# Designing a nanobody against dUTP diphosphatase

Target, dUTP diphosphatase: MELKIERTEEAKRINLPLPLYQHEGDAGFDLRSAKQCVIQKGTRQTIPTGIKIAIPSGYFGLVKDRSGLASKHGIHTLAGVIDSGYRGEVAVVLHNFAEEDFTIDVGMRIAQLLIVPVVCVKIKETSLDETSRGADGWGSTGHK

Starting nanobody, numbered sequentially along the chain: EVQLVESGGGLVQAGGSLRLSCVASGIKASDLDLAWYRQPPGNERDWVATIDGDFILIADSVKGRFTVSRDNAKNTLYLQMNSLEPEDTATYYCWDSFEQIWGQGTLVTVSS

In silico complex, binder last:
């Protein structure tokens, strides 16, 4: 399976590299910032990545934290579901939960992208059958 | 504790060359996201160059004159500056974006 990627004109101009899986077996590949910016303490920024992607039908893109930025600097991703039909530039929304400003450099790895299988269901309202779990989470009184 | 120490600055005539060094300690070179910045007198810091293990980015203002490299065995980032011009006069800083730290800076003065 291939993921088709197109760089934006700005990413081509600055020679921003295509994303790669860093290690064999990684769940996601790194997304890099296409711009320099500062995320002020307690605020968020939407950061362009310089790429557009064509996610195959039956899959979606999931943007998640770069774990080191989350654990060391309190940088956390917001949103992050990319539908297979989306052809705009991939952007990363980052919130800074720390007490100090955080600087994003051009080319800095700021998040990761996972390509995840997804099931689309038909939604049907109906009466639900009973299960041993029931509405209590653990079922009848003998399940405590 | 991660520390970055720059060296190699000095006075040079226009057209000359200098090689700056940034020695990183307290972290492996492979874990560093290192860059060079410069701050001209009375101005803000400007990005100059970045090296990641996979790629090199150079600012348009110095492209063709400056190159960046690293020596992982010495945990050292280099900035080779050629064809220096008076407008390249600045304090040059090493920066690690992952740790969010600066070095102390090294002054480069280019005389005409």

All structures and outcomes here are computed, and none comes from experiment.

## CDR2 and CDR3

Problem: The first trial combines F55L in CDR2 with S97D and F98Y in CDR3. How does it compare with the starting design?

Solution: It ranks far lower and is discarded. Originally, F55 lies against target P17 and R32, S97 against M108, and F98 against R66, G68 and L69. The variant cannot be placed reliably, so no single replacement can be blamed.

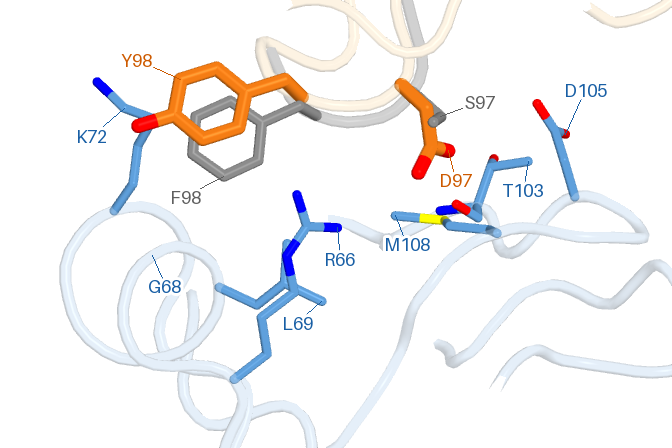
F98Y and S97D laid onto the earlier pose near target R66, L69, D105 and M108, with old side chains gray, new ones orange and target residues blue. The close-ups each come from a single predicted structure, whose polar contacts are dashed; the text follows the consensus of the predictions, so the two can differ.

Problem: What does D54Y do in CDR2?

Solution: It ranks about level and is not kept. D54 has no lasting contact, and the tyrosine reaches target Q22 without apparent benefit.

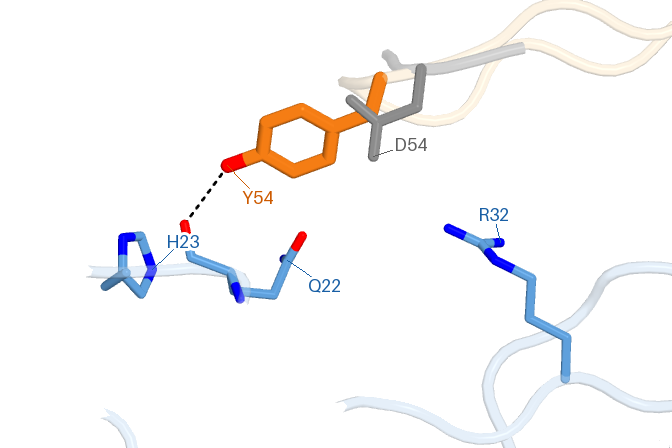
D54Y near target Q22, H23 and R32.

## CDR1 and the surrounding loops

Problem: What follows when D33Q removes a charge from CDR1?

Solution: The variant is predicted to bind better and becomes the parent sequence, the basis for subsequent trials. D33 forms salt bridges with target R66 and R109. Glutamine instead hydrogen-bonds to the backbone of target V106 and M108 and rests against M108, while binder F55 and L57 gain nonpolar contacts. This closer fit may outweigh the lost charge pairing.

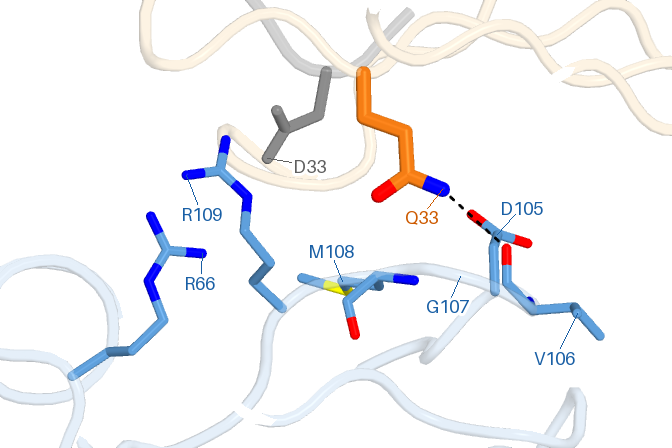
D33Q near target R66, V106, M108 and R109.

Problem: Does S97A, which removes a CDR3 hydroxyl, matter?

Solution: The ranking hardly moves, and serine stays. Both side chains touch target M108, so the hydroxyl seems to add little here.

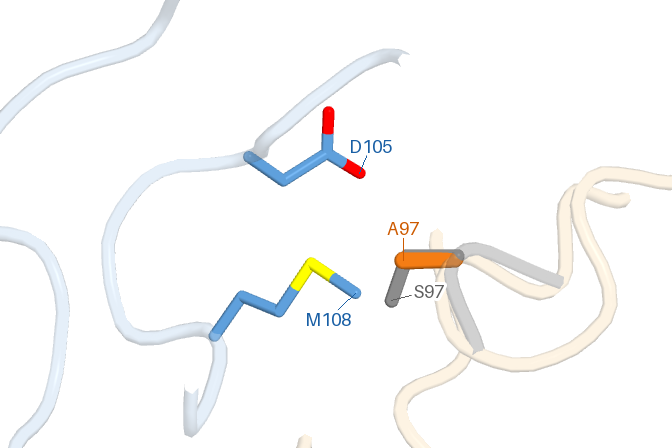
S97A near target D105 and M108.

Problem: How do I58Y in CDR2 and E99D in CDR3 fare together?

Solution: The pair outperforms the parent sequence in silico, and both are carried forward. Position 58 makes no stable contact either way, and D99 preserves the salt bridge to target K72. Binder framework residues Y37 and W47 gain contact with target Q36, and W47 with V106, while F55 and L57 give up some contacts. The benefit may be indirect and cannot be assigned to either replacement.

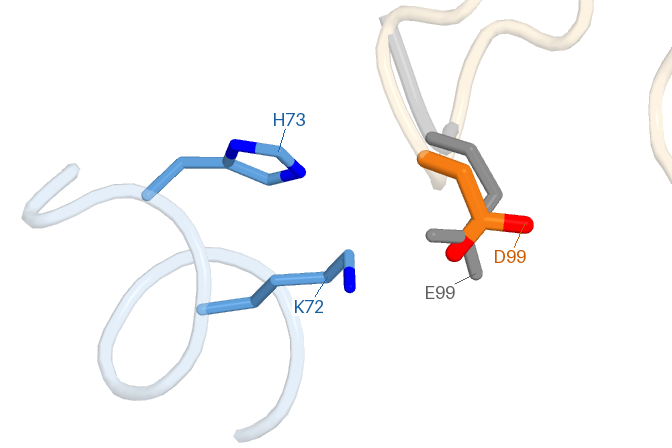
E99D near target K72 and H73.

Problem: What happens with Q33D and A35Y in CDR1 plus Q100L in CDR3?

Solution: The variant scores far below the parent sequence and is dropped. No dependable binding arrangement emerges. Leucine cannot reproduce the side-chain hydrogen bonding available to Q100, which bonds to the backbone of target T103. Tyrosine may crowd target D105, which A35 only grazes, and Q33D reverses an earlier gain. Any of these could contribute.

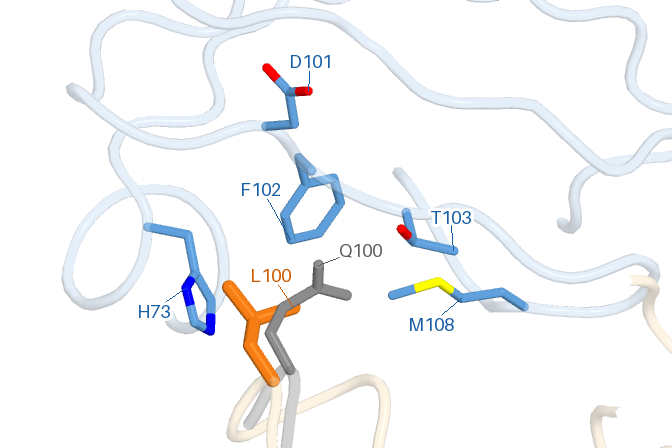
Q100L laid onto the earlier pose near target H73, F102 and T103.

Problem: This trial spans the three loops with A35G, F55Y and S97I. What is the result?

Solution: The modelled interface deteriorates sharply, and none is kept. G35 loses touch with the target, Y55 retains target P17 but not R32, and binder Q33 leaves target M108. Serine 97 hydrogen-bonds to target D105 in this parent sequence, whereas isoleucine can only press against it. A nonpolar group beside that carboxylate may be costly, though the effects are not separated.

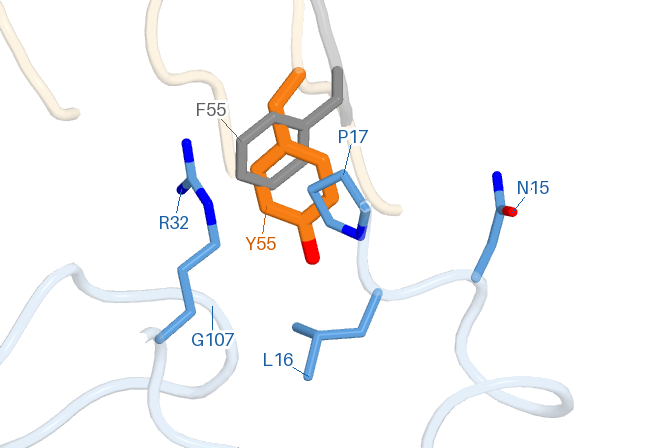
F55Y near target L16, P17 and R32.

Problem: What if F55G alone removes this CDR2 side chain?

Solution: The variant is predicted to bind worse, so F55 remains. Its ring covers target P17 and R32, while glycine scarcely reaches P17. Contacts shift elsewhere too, with binder L57 trading target V106 for I14. The position appears to need some bulk.

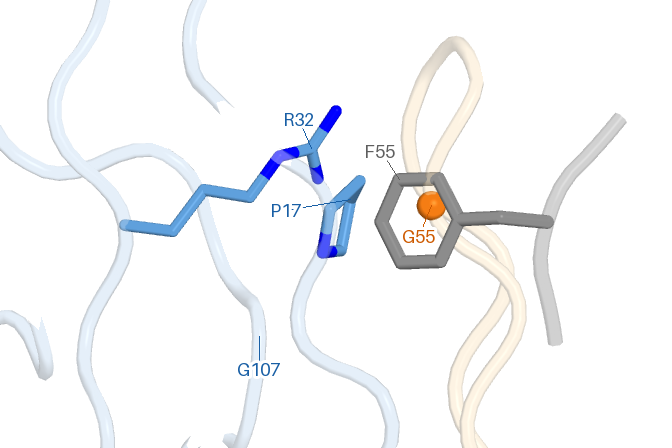
F55G near target P17 and R32.

Problem: How does A35T in CDR1 compare?

Solution: It underperforms in silico and is set aside. Threonine turns a faint contact with target D105 into a hydrogen bond, but binder S97 loses its own bond to D105, and binder W47 leaves target Q36. The new bond seems to come at the expense of existing interactions.

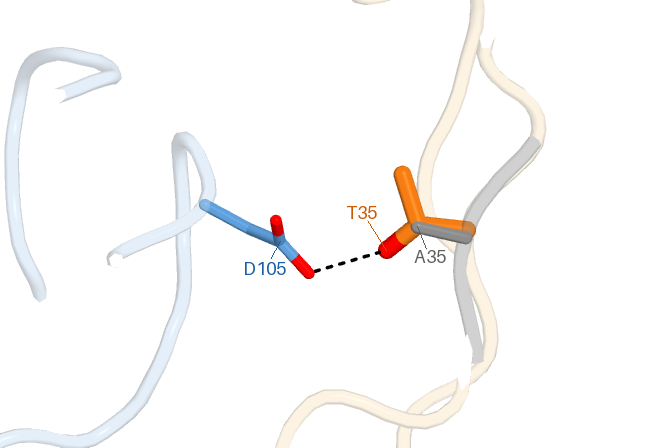
A35T beside target D105.

## CDR3 and its neighbours

Problem: What does F98D, exchanging a CDR3 ring for an acid, do?

Solution: It ranks higher and joins the parent sequence. F98 rests on target G68 and L69, whereas aspartate forms a salt bridge with target R66 and keeps the backbone hydrogen bond to H73. Pairing with the arginine appears to be worth more than the ring's nonpolar contact.

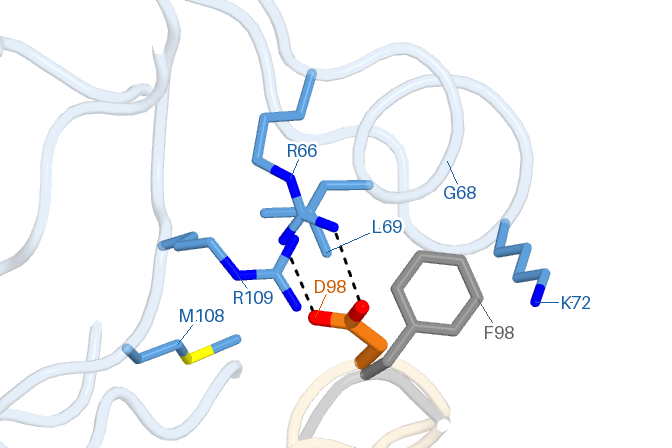
F98D near target R66, G68 and L69.

Problem: How does L57G in CDR2 fare with W95F and D98E in CDR3?

Solution: The combination scores about even and is not adopted. E98 maintains the bridge to target R66. G57 gives up target L16 and V106, and F95 touches T103 and D105 without tryptophan's hydrogen bond to D105. New contacts from binder F55 and W102 may offset these losses.

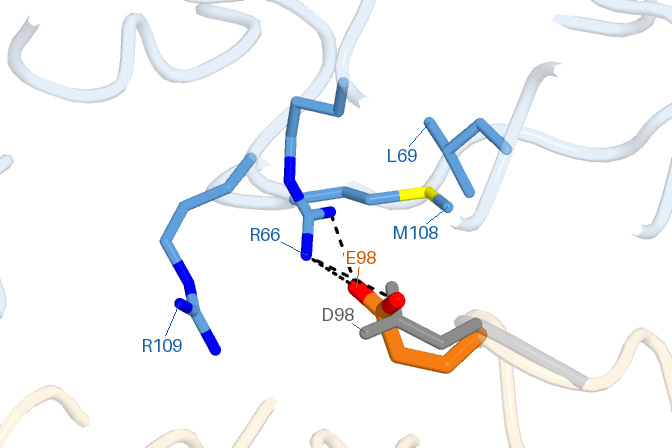
D98E near target R66, L69 and R109.

Problem: What does S97A do in the present parent sequence?

Solution: This time it ranks lower, and serine is retained. Alanine still meets target M108 but cannot hydrogen-bond to D105. Serine lacked that bond in the earlier S97A trial, which probably explains why the same replacement now has a cost.

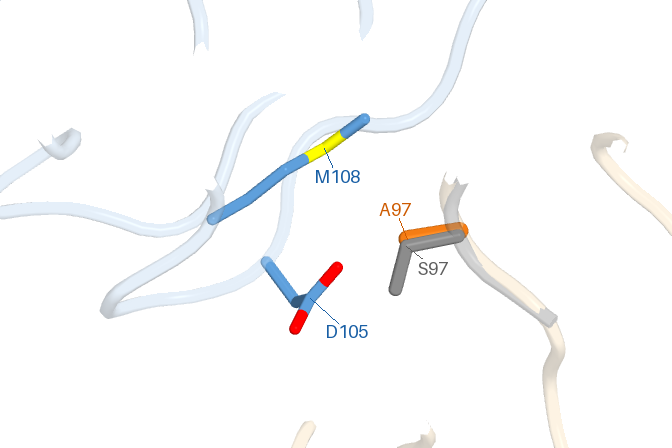
S97A beside target D105 and M108.

Problem: What comes of reversing a CDR3 charge with D99K?

Solution: Predicted binding is essentially unchanged, and D99 stays. The salt bridge to target K72 gives way to neighbouring positive charges, while binder Q33 gains a hydrogen bond to the backbone of target G107. Either the bridge contributes little or its loss is compensated.

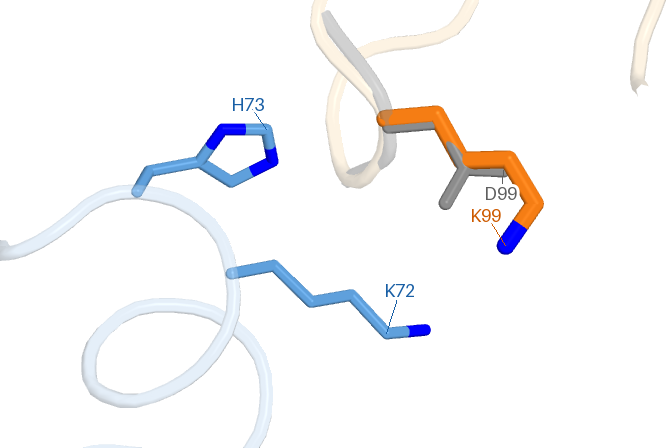
D99K near target K72 and H73.

Problem: What is the effect of F55D in CDR2 with D99H and Q100I in CDR3?

Solution: The variant ranks far lower and is discarded. Its position on the target is uncertain. Since position 99 tolerates lysine, suspicion falls more on losing F55 against target P17, or Q100 against target H73, F102 and T103, but neither is isolated here.

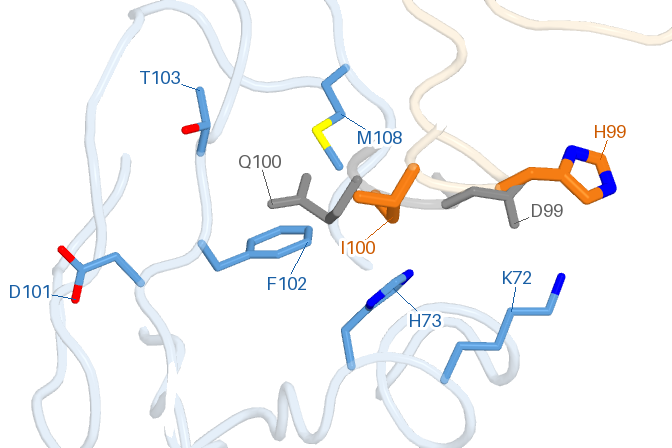
Q100I and D99H near target K72, H73, F102 and T103.

Problem: How do A29I in CDR1, F55L in CDR2 and W95R in CDR3 perform together?

Solution: The modelled interface improves, and all three are kept. Position 29 makes no persistent contact before or after, and L55 preserves the contacts with target P17 and R32. Arginine 95 replaces tryptophan's hydrogen bond to target D105 with a salt bridge and also bonds to the backbone of T103. That makes W95R a plausible source of the gain, although it is not tested alone.

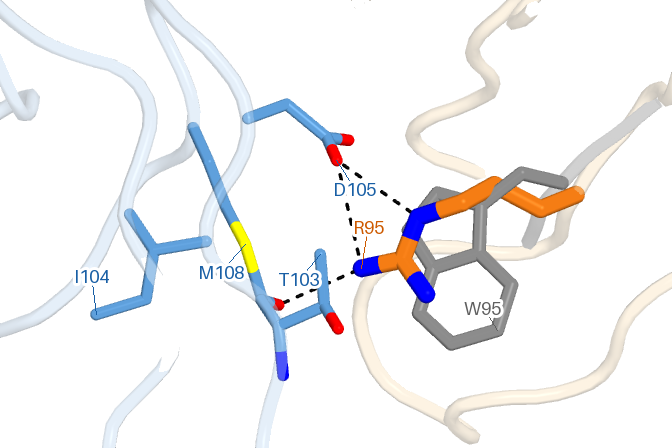
W95R near target T103, D105 and M108.

## The whole interface

The best design carries A29I, D33Q, F55L, I58Y, W95R, F98D and E99D. It ranks far above the start, and its interface is predicted with confidence.

Final nanobody: EVQLVESGGGLVQAGGSLRLSCVASGIKISDLQLAWYRQPPGNERDWVATIDGDLILYADSVKGRFTVSRDNAKNTLYLQMNSLEPEDTATYYCRDSDDQIWGQGTLVTVSS

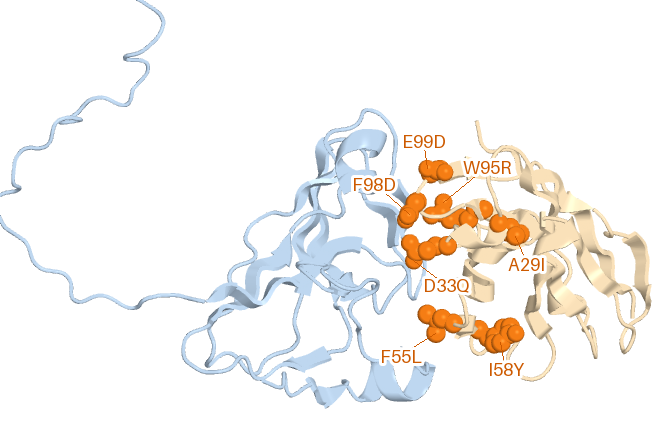
The final complex, with the target pale blue, the binder pale orange and side chains that differ from the start as orange spheres.

The predictions favor a binder that surrounds target D105 with hydrogen-bond donors: Y37, S97 and R95, the last supported only as part of a combination. Nearby, they favor alanine over threonine at binder position 35, and glutamine over aspartate at 33, facing target M108 and the adjacent backbone.

Target R66 is best met by an acid at binder position 98, while the charge at 99 seems to matter less. Target P17 and R32 suit a sizeable nonpolar residue at 55, either phenylalanine or leucine. Binder D52 pairs with target R32 and R109, and binder D60 with target R13, though neither acid is varied.

The predictions argue against stripping the side chain from position 55, removing the S97 hydroxyl once it engages target D105, or adding a bond that displaces existing ones. Binder Q100 is also prudent to keep against target H73, F102 and T103, since both variants with a nonpolar residue there rank far lower, albeit alongside other replacements.